# Fitting a helical minibinder to a bacterial NIPSNAP protein

The site on this bacterial NIPSNAP family protein posed a mixed chemical problem. Exposed aromatic and aliphatic side chains lay beside arginines and other polar groups, so a binder had to cover greasy surface without stranding charges away from water.

Target sequence: MIYEQRTYRVGAGKAPEFLKLYEAEGLEIITKYATLIGCWTTESGPLNSVVFLWAYDDFGHRSAQRAKLAADDAWQAFVPKLLPYLVHQESVFLTPAAFSPHA

Starting minibinder, 92 residues: QNIFFSLSEIIKIARSEDPKEFMEYLIELADEYLKQFEETDDKEEIERLLFMMIYLIDTGQDLVWYNPSLKEEYKKLAKINKEFMELYDKKQ

Predicted starting complex, target first:
């Protein structure tokens, strides 16, 4: 199992609106292809950030699932609605410690 | 061989006068990394090449989101990535 932390910095004060849009129109689509472990907003440090934690079986699985997501018609219609919110994005791959609840 | 681009840089490139030239650069790099990957069994080199390839394909996908006219060039990059990932699975 591999994990990917994706962090989006959004426009000032726009995190609630971003999350509402994502939940209403994007979440059901993307969860067909990836396992959502959690989603958070920052309360300190880099403000106006939304953090997603995703899980995949391995890097081959991630590659295949991201290709299917990119080709999904509903996702292609959704993503352009998100793009105006995004100021910064980053991705980090994580390997769980043996004691992690999500190992 | 610095391939790490910020979101603002990706948007600027996608809106430039010749964004296809940049996608062709990503394709060239991906082909280079696939060739290096075919020639190595060193575990540290395999991991480095994997993450470089992941970054290239993710960058290409982002470019297409900001400029859909790059979709055909992106398919070439995606084909190289598919070949890379098939070989990666065999090496595991």
């Amino acid at each position: 199992m591999i994990y990917e932390q994706r962090t989006y910095r959004v426009g000032a004060g726009k995190a609630p609106e971003f999350l509402k849009l994502y939940e209403a129109e994007g979440l059901e689509i993307i969860t067909k292809y990836a396992t959502l472990i959690g989603c958070w907003t920052t309360e300190s440090g880099p403000l106006n950030s939304v953090v997603f934690l995703w899980a995949y079986d391995d890097f081959g699985h991630r590659s295949a699932q991201r290709a299917k997501l990119a080709a999904d018609d509903a996702w292609q219609a959704f993503v352009p609605k998100l793009l105006p919110y995004l100021v910064h994005q980053e991705s980090v791959f994580l390997t769980p410690a043996a004691f992690s609840p999500h190992a | 061989q610095n391939i790490f681009f910020s979101l603002s840089e990706i948007i600027k490139i996608a809106r430039s006068e010749d964004p296809k030239e940049f996608m062709e650069y990503l394709i060239e790099l991906a082909d280079e990394y696939l060739k290096q990957f075919e020639e190595t069994d060193d575990k540290e080199e395999i991991e480095r090449l994997l993450f470089m390839m992941i970054y290239l394909i993710d960058t290409g996908q982002d470019l297409v989101w900001y400029n859909p006219s790059l979709k055909e060039e992106y398919k070439k990059l995606a084909k190289i990535n598919k070949e890379f990932m098939e070989l990666y699975d065999k090496k595991q």

All structures and changes in binding came from computation, and none from experiment.

In the starting model, binder helix 3 set Leu50, Phe51 and Ile54 against a target patch formed by Phe59 and Phe93. Binder Asp58 paired with target Arg62 and Arg66, and farther along, binder Trp65 and Tyr66 met the target helix running from Trp75 to Leu83. A script chose the substitutions, and each step was built on and compared with the working design, the best one so far.

## Along the binder's third and fourth helices

The first step combined V64L, Y66F, K71R and M85F, and predicted binding improved. Binder Phe85 kept methionine's contacts with target Phe59 and Ser63 and added Gly60, whose lack of a side chain can let a ring lie close. Binder Arg71 hydrogen-bonded to target Gln76, as did Leu64 through a backbone interaction, while Phe66 stayed on target Leu83. Binder Trp65 exchanged target Gln76 and Leu83 for Leu69 and Ala70. No single substitution could be credited, and all four were carried forward.

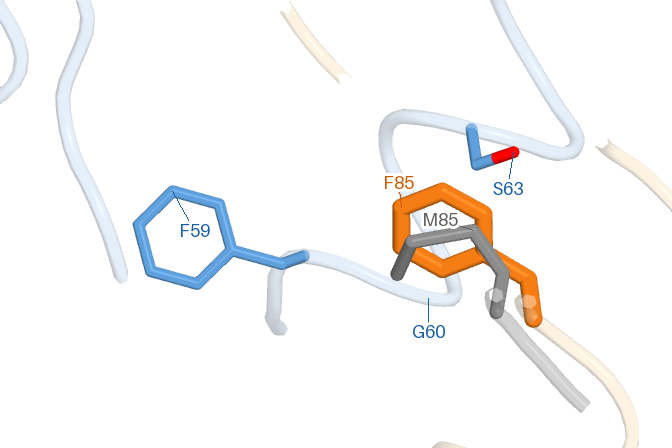
M85F beside target Phe59, Gly60 and Ser63, with the old side chain gray, the new one orange and target residues blue. Dashes in these pictures mark polar contacts in a single prediction; the description keeps to bonds found in a majority of the models.

Next came L50I, I54L and F66L, which were predicted to be harmful. Binder residues 50 and 54 still met the target's phenylalanine patch, and Leu66 still met target Leu83. Binder Pro68 lost target Gln76, while Tyr88 settled against target Phe59 and Gly60. These contacts did not readily explain the decline.

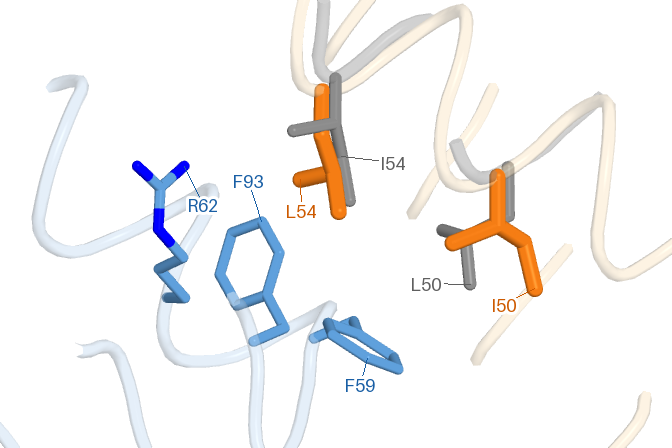
I54L and L50I near target Phe59, Arg62 and Phe93.

With D58E, F66M, P68K and D89R, the design was inferior by the score. The longer binder Glu58 kept target Arg62 but traded Arg66 for Arg6, and remained near the target's acidic Glu4. Binder Arg89 removed a possible repulsion with target Asp58, but Trp65 lost target Leu69 and Ala70, which may have outweighed that relief.

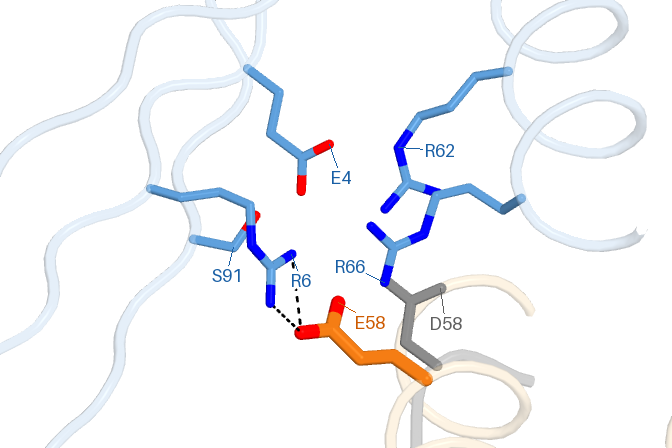
D58E among target Glu4, Arg6, Arg62 and Arg66.

## The charged centre and its flanks

L7W, D58F and F66W made the design far less likely to bind, by the model, and it could no longer be placed reliably. Phenylalanine at binder position 58 could not replace the salt bridges to target Arg62 and Arg66. The tryptophans may also have been too bulky where binder Leu7 had met target Leu86, His88 and Gln89, and Phe66 had met Leu83.

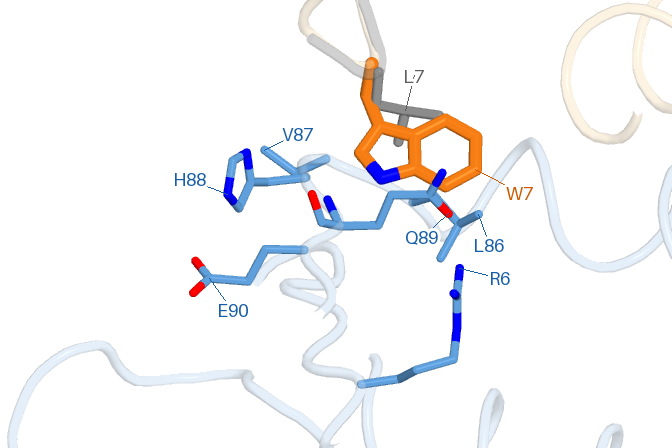
L7W laid onto the earlier design's pose, near target Leu86, His88 and Gln89.

The step with L50W, D62G, L64N and F85Y sharply reduced predicted binding and left the docking uncertain. It enlarged two side chains that had rested on target Phe59 and removed binder Asp62, a hydrogen-bond partner of target Gln89. Crowding was plausible, as was a loosening of helix 3 by glycine and asparagine.

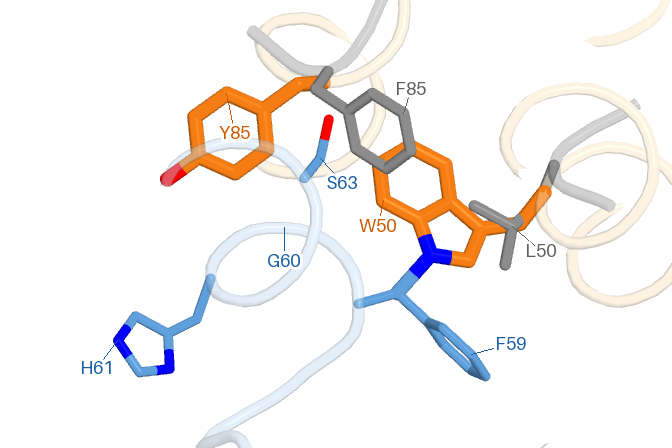
F85Y and L50W around target Phe59, Gly60 and Ser63.

L7N, D58Y, R71T and Y88V were together predicted to be very harmful. No dependable complex emerged, so only the old contacts offered clues. The binder had again given up the acid facing the target's arginines, along with the hydrophobic Leu7 and the Arg71 side chain that had reached target Gln76.

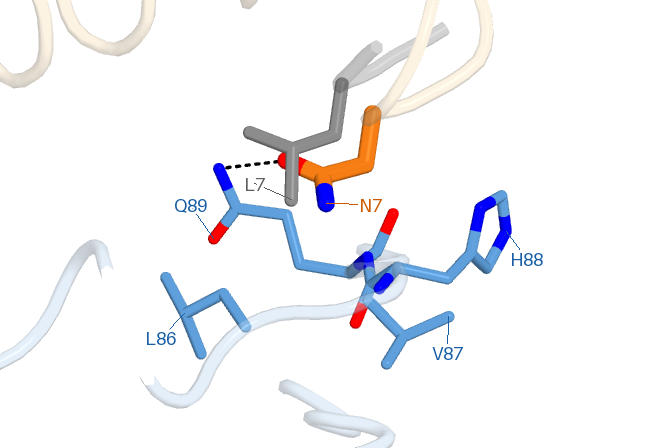
L7N beside target Leu86, Val87, His88 and Gln89.

After R15K, Y55R, W65N and R71K, predicted binding was essentially unchanged, and the working design was retained. Binder Trp65 had covered target Leu69, Ala70, Trp75 and Val79, whereas Asn65 kept only Val79. The new lysines merely grazed the target, and Arg55 found no lasting partner. This suggested that the large indole was dispensable, although the other substitutions could have compensated.

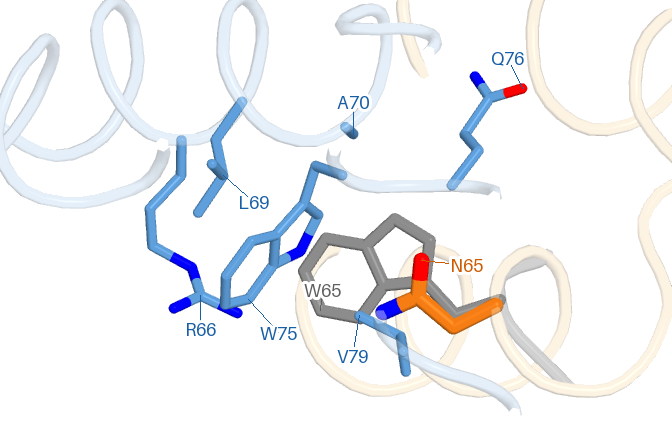
W65N facing target Leu69, Ala70, Trp75 and Val79.

The variant carrying L50M, I54L, D62I and N81K was far inferior by the score, with no trustworthy placement. It reshaped the packing against target Phe59 and Phe93 while replacing binder Asp62 and Asn81, the hydrogen-bond partners of target Gln89 and Ser63. Either disturbance could have contributed.

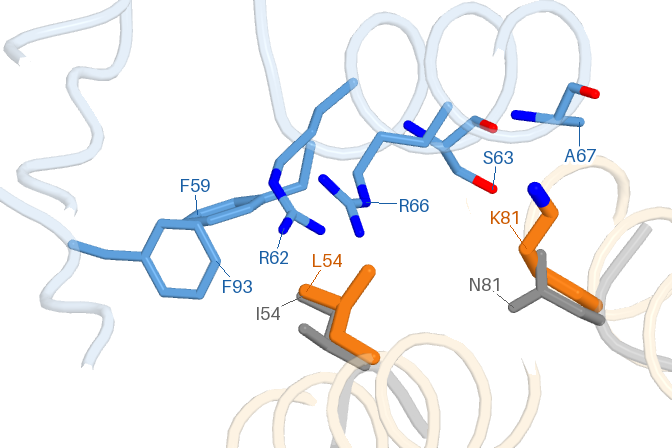
I54L and N81K laid onto the earlier design's pose, near target Phe59, Ser63 and Phe93.

L7Y, D58S and Q61L followed, and predicted binding fell steeply. The model could not settle on an arrangement. Binder Asp58 and Gln61 had both engaged target Arg66, by a salt bridge and a hydrogen bond respectively, so serine and leucine probably left that charge poorly satisfied. Any effect of the larger Tyr7 could not be separated out.

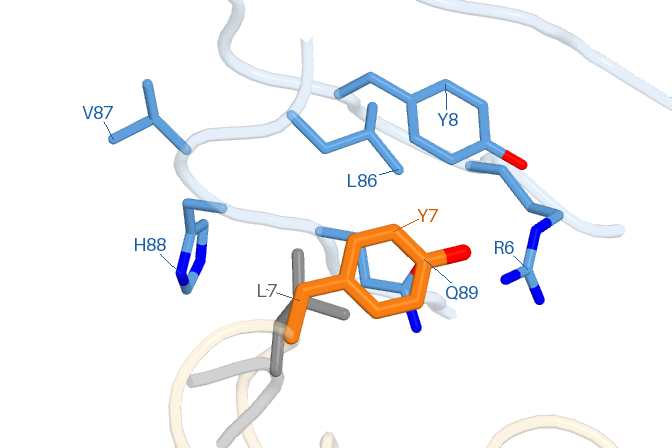
L7Y laid onto the earlier design's pose, near target Leu86, His88 and Gln89.

## The target's helical face

Q61N, L64K, F85T and Y88W were predicted to be strongly harmful. Binder Thr85 touched target Ala64 in place of Phe59, Gly60 and Ser63, and Trp88 on target Gly60 apparently did not make up for it. Binder Lys64 had no stable partner, and target Arg66 lost its bonds to binder residues 58 and 61. Both packing and polar pairing had thinned.

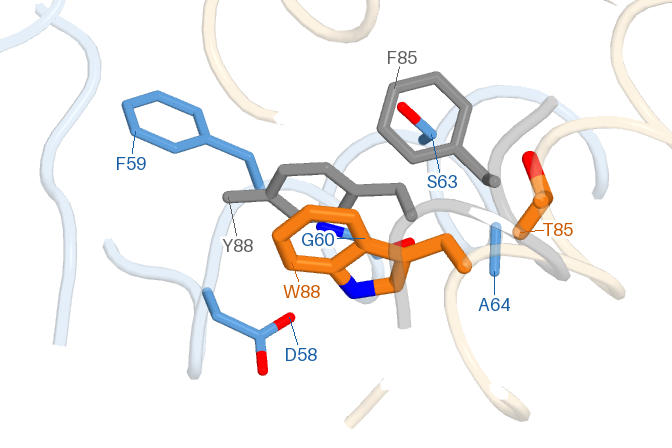
F85T and Y88W near target Phe59, Gly60, Ser63 and Ala64.

With D62G, L64F and F66Y, the design was less likely to bind, by the model. Binder Gly62 lost the hydrogen bond to target Gln89, and Phe64 leaned on target Gln76 without the earlier backbone hydrogen bond. Binder Tyr66 stayed on target Leu83. The missing bonds, or glycine's flexibility within a helix, may have been responsible.

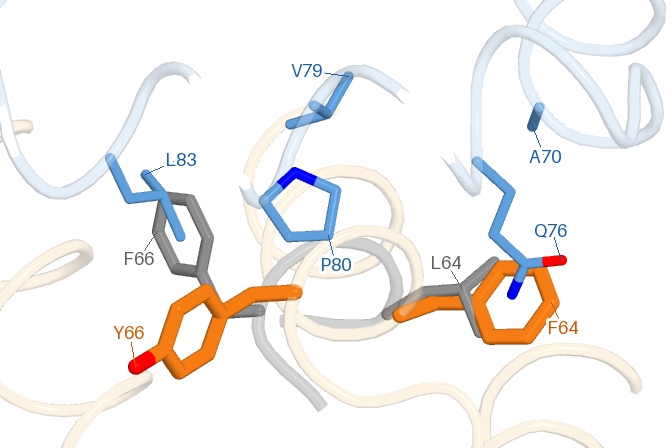
F66Y and L64F along target Gln76, Val79, Pro80 and Leu83.

E21K, Q61N and W65I gave a design that was superior by the score. Binder Ile65 kept target Ala70, Trp75 and Val79 with less bulk, Asn61 kept Ala70 but released Arg66, and Lys21 stayed out of contact. Binder Leu64 now lay on target Ala70 and Ala71, and Ile11 reached target Leu83, though Leu7 lost target Leu86 and His88. Binder Asp58 was also clear of target Glu4. Smaller side chains may have let the helices seat more snugly, and all three substitutions entered the working design.

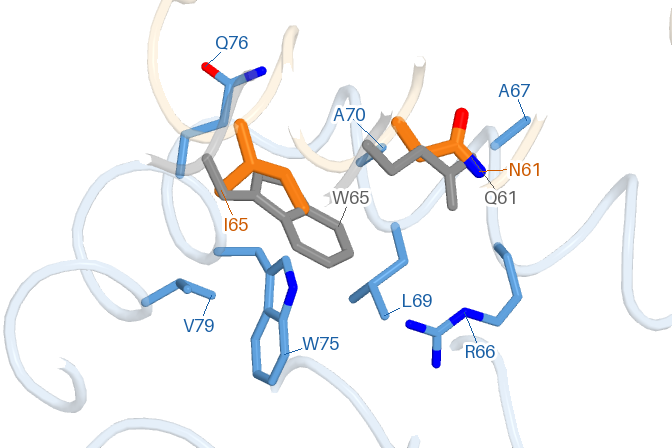
W65I and Q61N near target Arg66, Ala70, Trp75 and Val79.

On that background, I57M, N61Q, R71K and N81D greatly reduced predicted binding. Binder Arg71 had by then been bonding to the backbone of target Ala71 and pairing with Asp73. Lysine, with the same charge but no branched guanidinium group, did neither. Binder Gln61 touched target Arg66 and Ala70, while Leu64 and Ile65 came off Ala70, perhaps wedged away. Binder Asp81 kept the bond to target Ser63, and Met57 made no lasting contact.

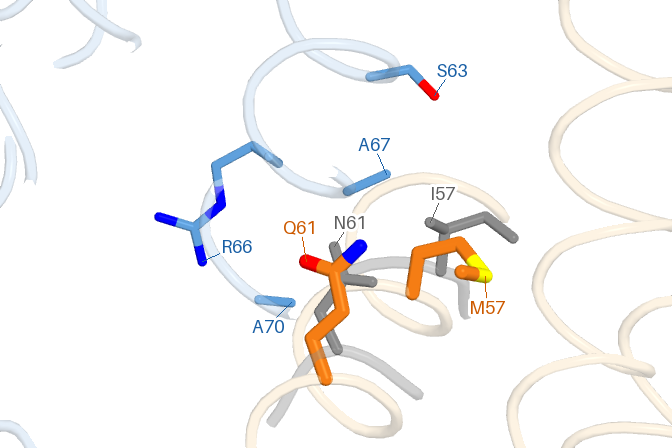
N61Q and I57M beside target Ser63, Arg66, Ala67 and Ala70.

## The hydrophobic patches at either end

L7M, I65R, F85E and Y88L left the design much less likely to bind, by the model, and its position unresolved. Binder Ile65 had faced target Ala70, Trp75 and Val79, and Phe85 had covered target Phe59. Charges at those positions would probably have had to shed water with little in return.

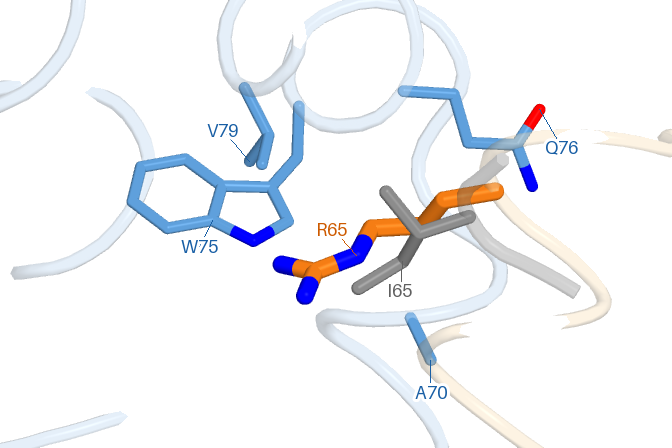
I65R laid onto the earlier design's pose, facing target Ala70, Trp75 and Val79.

The combination of I54W, I57S and F85Q was predicted to be severely harmful, and gave no credible complex. Tryptophan may have overfilled the space that binder Ile54 had occupied against target Phe59 and Phe93. Meanwhile, binder Gln85 and Ser57 replaced hydrophobic surface near target Ser63 with polar groups.

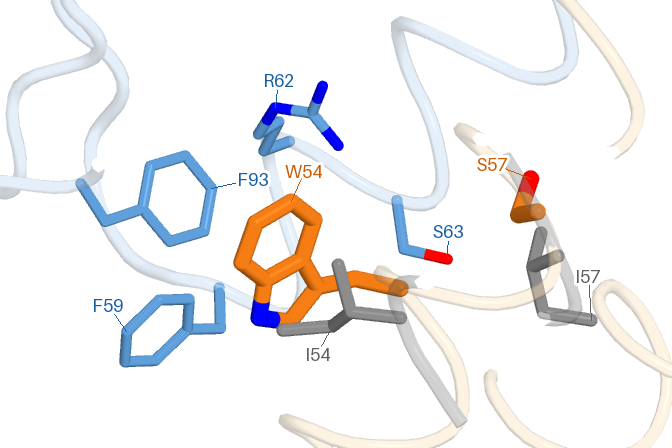
I54W and I57S near target Phe59, Ser63 and Phe93.

F51W, I54L, P68L and N81T produced a variant far inferior by the score. Binder Trp51 lost target Phe59 and Phe93, although Leu54 kept both. Binder Thr81 lost the hydrogen bond to target Ser63, and Leu68 only brushed target Gln76. The whole binder shifted, drawing Asn61 and Leu64 off target Ala70, and new polar contacts with target Arg6 and Gln89 evidently did not compensate.

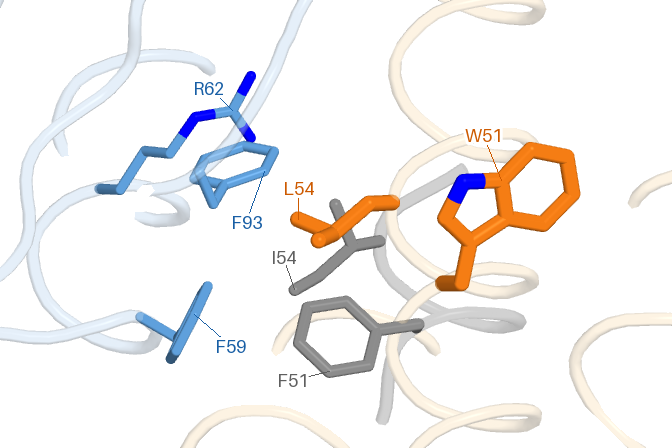
I54L and F51W beside target Phe59, Arg62 and Phe93.

With L50F, F51L, I65L and F66L, predicted binding was much reduced. Binder Phe50 and Leu65 kept their predecessors' partners, but Leu51 no longer reached target Phe59 or Phe93. Where binder Phe66 had spanned target Val79, Pro80 and Leu83, leucine only skimmed Leu83. Leucine seemed too small to replace these rings, though neither substitution was tested alone.

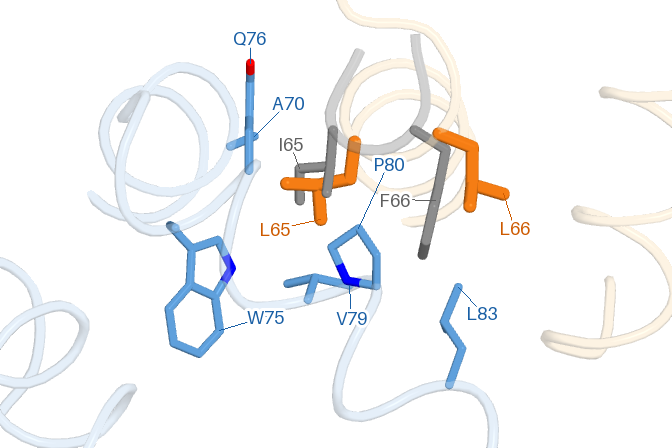
I65L and F66L along target Ala70, Trp75, Val79, Pro80 and Leu83.

## The interface as a whole

The best design came from the twelfth step and carried E21K, Q61N, V64L, W65I, Y66F, K71R and M85F. Its predicted binding was far better than that of the starting design, and its interface was modelled with confidence.

Final sequence: QNIFFSLSEIIKIARSEDPKKFMEYLIELADEYLKQFEETDDKEEIERLLFMMIYLIDTGNDLLIFNPSLREEYKKLAKINKEFFELYDKKQ

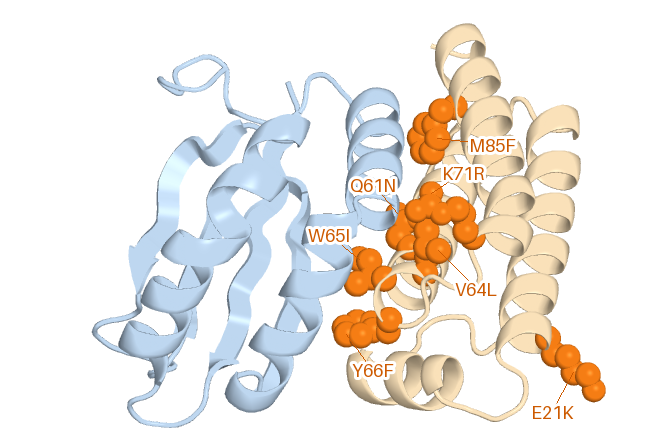
The whole final complex, with the target pale blue, the binder pale orange and side chains that differ from the start as orange spheres.

The predictions favored two fitted hydrophobic patches with polar anchors, although grouped substitutions left each position's role an inference. Target Phe59 and Phe93 were best served by aliphatic Leu50 and Ile54 and aromatic Phe51 and Phe85 on the binder. The target's helical face, from Ala70 to Leu83, suited a short binder Asn61, medium-sized hydrophobic Leu64 and Ile65, and the ring of Phe66. The favored anchors were an acid, binder Asp58, for target Arg62, a hydrogen-bonding Asn81 for target Ser63, and the long, basic Arg71 for target Asp73 and the Ala71 backbone.

The predictions disfavored combinations that removed the binder's acid at position 58, put polar or charged side chains at 85, introduced glycine into helix 3, or placed tryptophan at 50, 51 or 54. Even conservative hydrophobic swaps fared poorly together, suggesting that this target asked for shape as much as for hydrophobicity.